Scientist: How does the starting design, an 81-residue helical minibinder, sit on this DUF2577 domain-containing protein from Lactobacillaceae?

Target: MAGETMLSWWANRGGHDSEYSDIVFGTVVTEDPLTIQISNQMMLTEAFLNLSESVTDHKVKMKIDGKETTVTVLGALKKGDGVTMIRQDGGQQFYVLEKTGGDEDE

Starting design: SYRKLARRILRRLERILRQSDELYEIFERGRKNGKIEEGLAAIERMLARDDIDYDLTPKERRDVLIYILAYKILMRRIRRQ

Modelled complex:
């Protein structure tokens, strides 16, 4: 291995993150506990999931006609929702980016 | 479509990066000059150092890195089509 093995190794391996990661689509099967199915044989449980803000209930600040307004977004995942996810390096963590039901029929 | 998703990814990036004057300047310069991916690569390298927080929370920092990764994947897929 190149020198500074601990940090250099990580830096060199990190140059492959886009090659080992992918975009994955899934469907919410249960809400509590949260489970998302990505194939006939694979269902992701909470230990494998990291939720973006957009798939939770949350507040955002926006300017509407020059006025800062706080809006509550009802983004929480529900059974049957399709989701777009990023499979992170190692394939053991999935970031749930947004719910769109894998709507890519265009 | 992948193109629409890529645009949404850039909007998510912009929203978070506006919290950091330094990162946003790099992002905006890349966008203005048609060099978005070079700007994102620079931001990614800056965030690889964890001795500077750039006014981002740990969650926001992680989200930015994930969004940069997603953008790279999407652009690769768009170009292969």
């Amino acid at each position: 291995m190149a020198g500074e093995t601990m940090l250099s190794w990580w830096a060199n391996r990190g140059g492959h993150d886009s090659e080992y990661s992918d975009i994955v689509f899934g469907t919410v099967v249960t809400e509590d506990p949260l489970t998302i199915q990505i194939s006939n044989q694979m269902m992701l449980t909470e230990a494998f999931l990291n939720l973006s803000e957009s798939v939770t209930d949350h507040k955002v600040k926006m300017k509407i006609d020059g006025k800062e307004t706080t809006v509550t977004v009802l983004g929480a995942l529900k059974k049957g929702d399709g989701v777009t996810m990023i499979r992170q390096d190692g394939g053991q963590q999935f970031y749930v980016l947004e719910k769109t039901g894998g709507d890519e029929d265009e | 479509s992948y193109r629409k998703l890529a645009r949404r990814i850039l909007r998510r990036l912009e929203r978070i990066l506006r919290q950091s004057d330094e990162l946003y300047e790099i992002f905006e310069r890349g966008r203005k000059n048609g060099k978005i991916e070079e700007g994102l690569a620079a931001i990614e390298r800056m965030l690889a150092r964890d001795d500077i927080d750039y006014d981002l929370t740990p969650k926001e920092r992680r989200d930015v890195l994930i969004y940069i990764l997603a953008y790279k994947i999407l652009m690769r897929r768009i170009r292969r089509q």

Colleague: Every structure and outcome here is computed, not measured. Binder helix 4 lies across the target's strands, with I66 and Y67 on target Y95, A70 on I86, and I73 and L74 on I23. Its D63 hydrogen-bonds to target Y95, and R77 pairs with target D22. From helix 1, R8 and R12 form salt bridges with target E98, and R15 with target E53.

Scientist: What does I52R/I66N do in the first round?

Colleague: It is expected to help, and becomes the baseline. On helix 4, N66 keeps isoleucine's packing on target Y95, and its amide adds a hydrogen bond to target Q88. R52, in a loop, makes no lasting contact, so N66 is the likelier cause, though they change together.

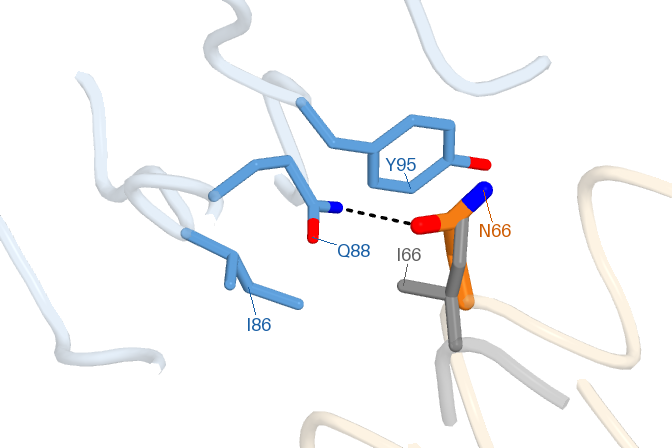
I66N beside target I86, Q88 and Y95, with the old side chain gray, the new one orange and target residues blue. Only one of the repeated predictions is pictured each time, with dashes for its possible hydrogen bonds; the discussion ignores those that don't recur across predictions.

Scientist: And K4M/R8Y/L69T?

Colleague: That comes out far behind in the prediction, with no reliable placement. K4 only grazed the target, but R8 paired with target E98 and L69 lay against target S18 and S21. Losing charge near that acidic patch may contribute.

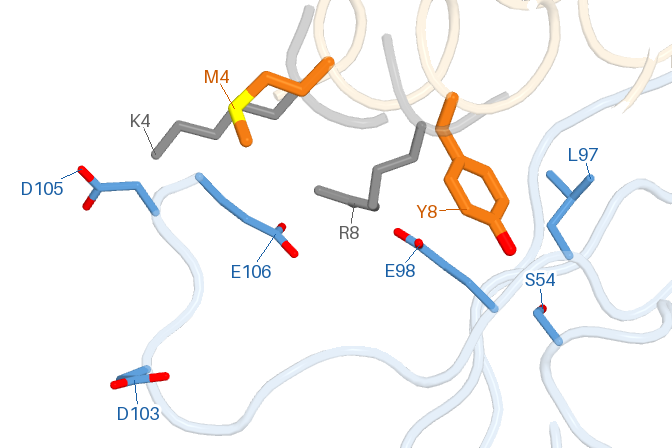
R8Y and K4M near target E98, D103, D105 and E106.

Scientist: What about L5P/L69F?

Colleague: It is expected to hurt. Position 5 nearly loses its packing on target E98, and proline may disturb helix 1. F69 trades target S18 and S21 for I86 and Q88.

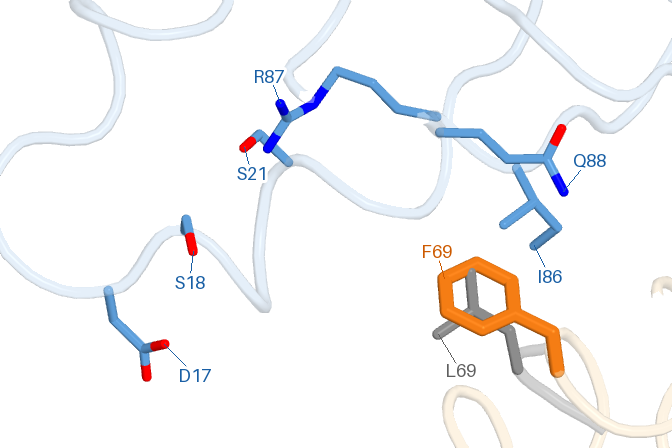
L69F among target S18, S21, I86 and Q88.

Scientist: How does R8P/R15H/R77V fare?

Colleague: It is expected to be a much weaker binder, and its position is uncertain. The substitutions remove salt bridges to target E98, E53 and D22, respectively, and put proline in a helix, so no single cause stands out.

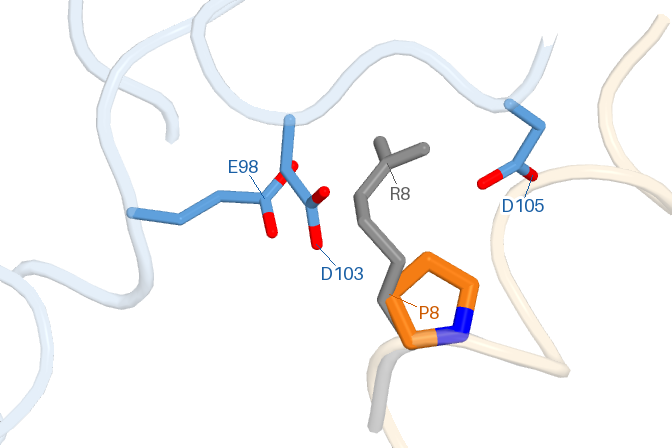
R8P, laid onto the baseline's pose, near target E98, D103 and D105.

Scientist: And A48R/I73L/L74V?

Colleague: This is predicted to be beneficial and is carried forward. On helix 3, R48 reaches target D17 for a salt bridge that alanine could not make. L73 keeps isoleucine's contacts with target S18, S21, D22 and I23, while the shorter V74 only brushes I23. The credit can't be divided.

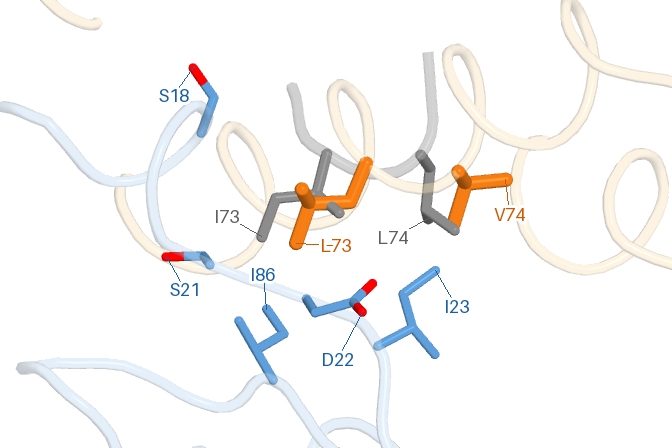
I73L and L74V beside target S18, S21, D22 and I23.

Scientist: What happens with Y2S/L65G/L69R?

Colleague: It is expected to hurt badly. The binder shifts, and R69 gives up leucine's packing on target D17, S18 and S21, just grazing Q88. Positions 2 and 65 had little or no contact, but glycine could loosen helix 4.

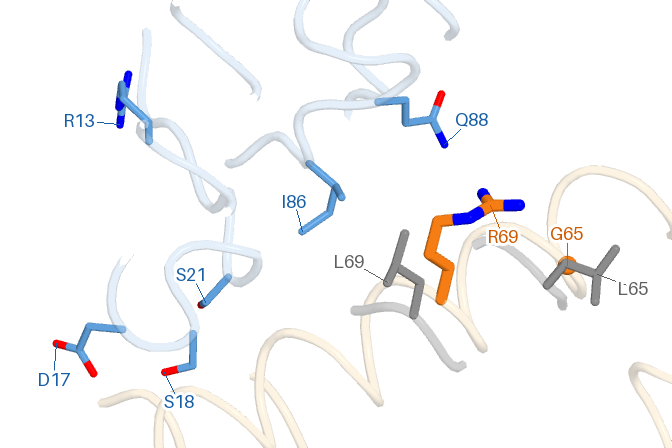
L69R and L65G near target D17, S18, S21 and Q88.

Scientist: And the R48M/A70I round?

Colleague: It is predicted to be strongly deleterious, with no dependable pose. Methionine cannot keep the salt bridge to target D17. A70 sat against target I86 and L97, where a branched side chain may not fit.

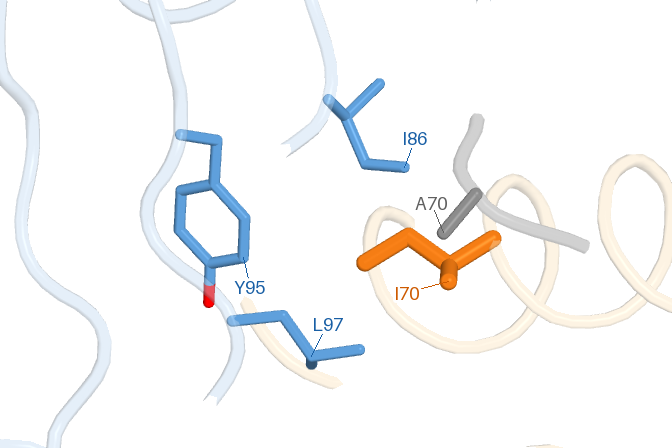
A70I beside target I86, Y95 and L97.

Scientist: How about Q19S/R48E/N66I?

Colleague: It comes out behind in the prediction. I66 still rests on target Y95 but cannot hydrogen-bond to Q88, which fits a role for the amide. However, E48 also loses the bridge to target D17. Binder position 19 stays out of contact.

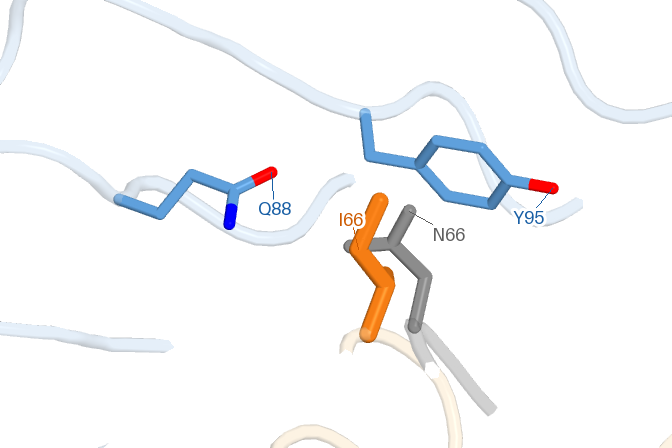
N66I beside target Q88 and Y95.

Scientist: And K59H/R61W/L73N?

Colleague: Expect a much weaker binder, by the prediction. On helix 4, H59 swaps a hydrogen bond to the backbone of target L51 for packing on E53, and position 61 stays clear. N73 hydrogen-bonds to target S21 but leaves S18 and D22. Its polar amide may suit target I23 poorly.

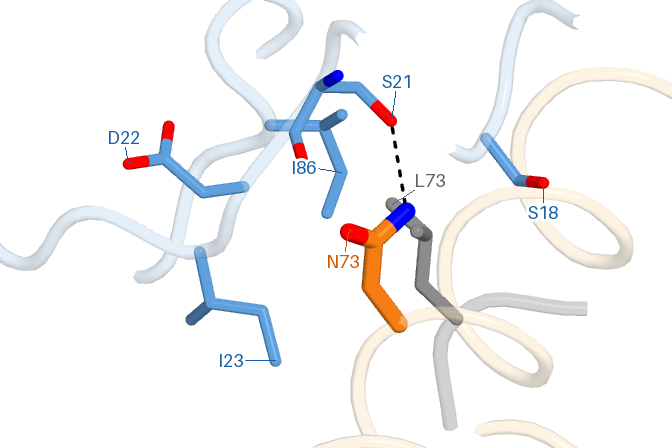
L73N among target S18, S21, D22 and I23.

Scientist: What does R11K/R48T/K59A do?

Colleague: It is predicted to be neutral, so the baseline stays. T48 loses the bridge to target D17, and A59 trades the bond to target L51 for packing on E53, suggesting neither lost interaction is essential. Position 11 has no lasting partner.

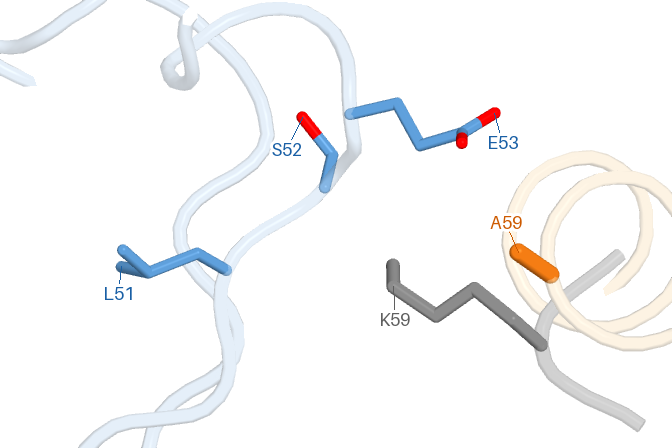
K59A beside target L51, S52 and E53.

Scientist: And K59Q/R62K?

Colleague: This comes out ahead in the prediction and becomes the baseline. Q59 keeps the hydrogen bond to the backbone of target L51 and also packs on E53, a combination that may explain the gain. K62 lightly touches target L51 and Y95, where arginine had no steady contact. Binder R15 loses its bridge to target E53.

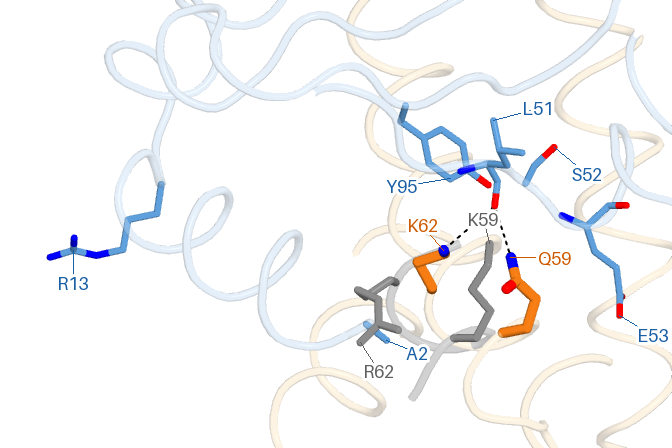
K59Q and R62K near target L51, S52, E53 and Y95.

Scientist: What about D63L/A70W?

Colleague: It is expected to hurt greatly, and no trustworthy pose emerges. Leucine cannot make D63's hydrogen bonds to target Y95 and the E53 backbone. Tryptophan probably crowds target I86, where alanine fitted.

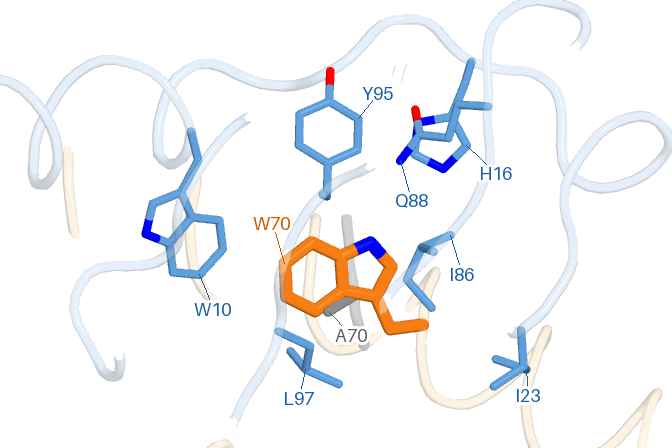
A70W among target I23, I86, Y95 and L97.

Scientist: And E25R/D53P?

Colleague: The predicted effect is neutral. These binder positions, in helix 2 and a loop, make no steady target contact before or after.

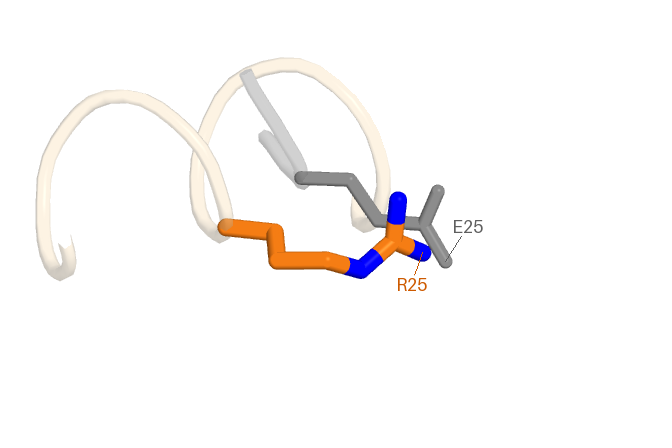
E25R, with no target residue close enough to draw.

Scientist: How does L5V/R48A fare?

Colleague: It is expected to be a weaker binder. L5 packed on target T84, while the shorter valine only skims F25, T84 and E98. R48 has no steady partner in this baseline and A48 gains packing on target W10, so position 5 seems the likelier cost.

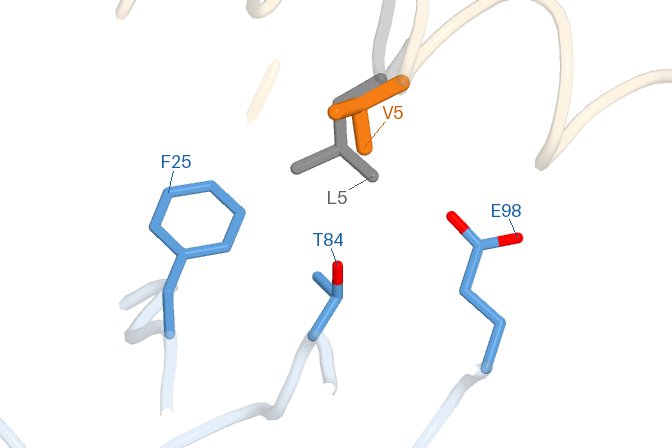
L5V near target F25, T84 and E98.

Scientist: And E44M/R76D?

Colleague: It comes out about level in the prediction. On helix 3, M44 gains packing on target W10, while D76 loses arginine's hydrogen bond to the backbone of target S21. These may cancel, or both may matter little.

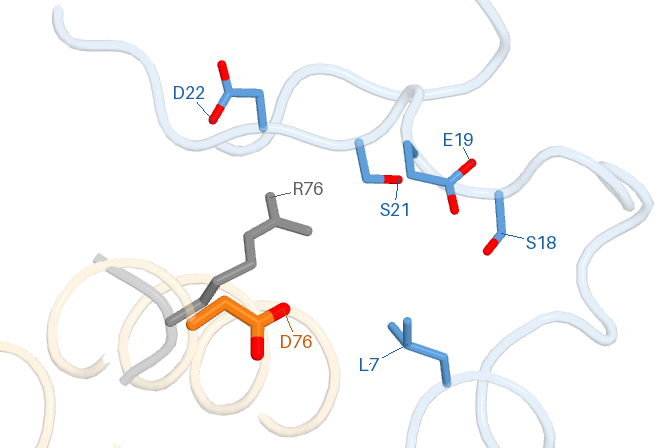
R76D near target S18, E19, S21 and D22.

Scientist: What happens with R48Y/D63Q?

Colleague: It is predicted to be highly deleterious. Y48 merely grazes target R13 and D17. Q63 loses aspartate's hydrogen bonds to target E53 and Y95, and binder Q59 loses its contacts too. Being polar is apparently not enough at 63, despite removing a negative charge near target E53.

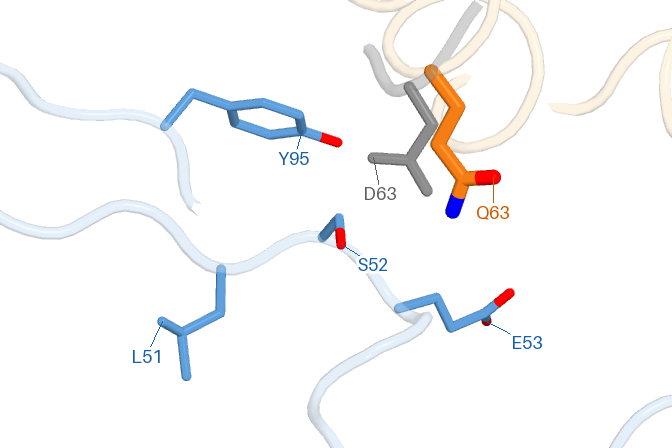
D63Q beside target L51, S52, E53 and Y95.

Scientist: And L5N/N66L?

Colleague: That falls far behind in the prediction, without a credible placement. Asparagine replaces the leucine against target T84, and L66 cannot hydrogen-bond to target Q88. Isoleucine at 66 still allowed a pose, so that bond alone probably doesn't explain it.

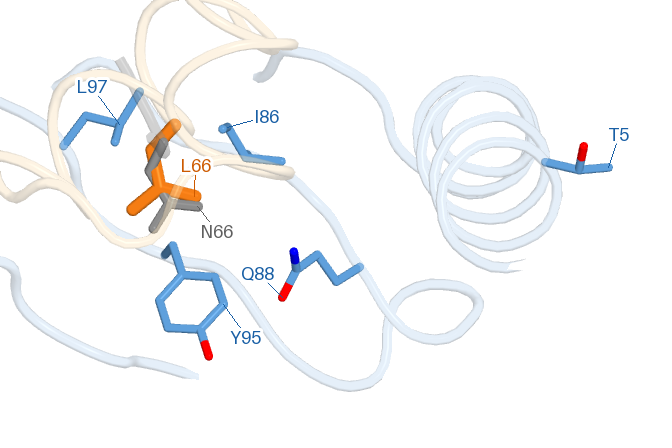
N66L among target I86, Q88, Y95 and L97.

Scientist: How about L17F/D21P?

Colleague: It is expected to make little difference. Both binder positions, on helices 1 and 2, remain out of contact with the target.

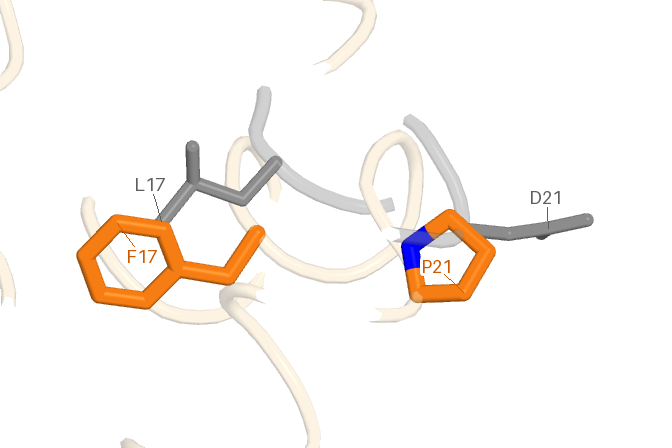
L17F and D21P, with no target residue close enough to draw.

Scientist: And D63Y/L65I?

Colleague: It is expected to hurt considerably. Y63 packs on target S52 and E53 but loses aspartate's hydrogen bonds. The binder shifts, and its Q59 leaves target L51 and E53. Position 65 makes no contact either way, pointing to 63 as the likelier cause.

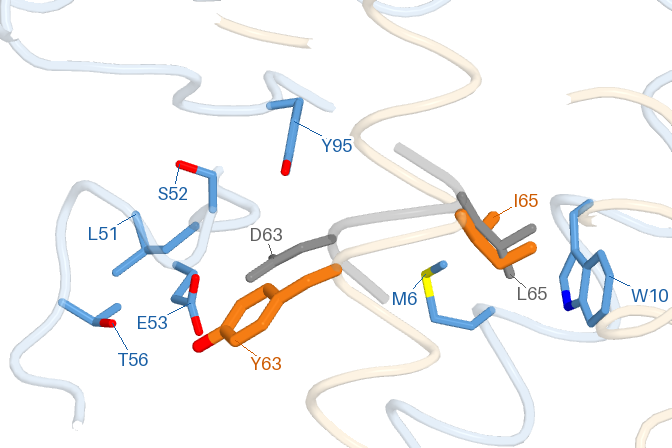
D63Y and L65I near target L51, S52, E53 and Y95.

Scientist: Which design is best overall?

Colleague: The one carrying A48R/I52R/K59Q/R62K/I66N/I73L/L74V. It is expected to be a much stronger binder than the start, with a confidently predicted interface.

Final design: SYRKLARRILRRLERILRQSDELYEIFERGRKNGKIEEGLAAIERMLRRDDRDYDLTPQERKDVLNYILAYKLVMRRIRRQ

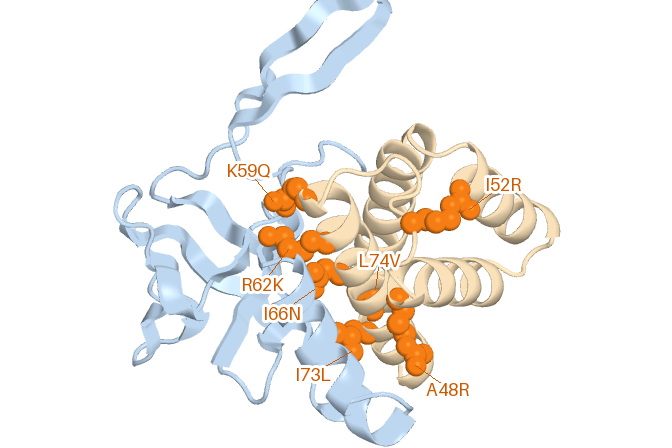
The final complex, with the target pale blue, the binder pale orange and side chains that differ from the start as orange spheres.

Scientist: So what does this target want from a binder?

Colleague: The predictions favor a helix 4 that begins with well-fitted polar groups: Q59 for the backbone of target L51, D63 for target Y95 and the E53 backbone, and N66 for target Q88. Nonpolar packing follows, with Y67 on target Y95 and L97, L69 and a small A70 on target I86, and L73 and V74 on target I23. Helix 1 supplies L5 against target T84 and I9 against target L97. Arginines meet the target's acids: R8 and R12 at E98, and R77 at D22.

The predictions disfavor replacing D63, enlarging A70, returning a hydrophobic residue to 66, or giving up R8 or the leucines at 5, 69 and 73. These lessons are inferences, because every round combines substitutions.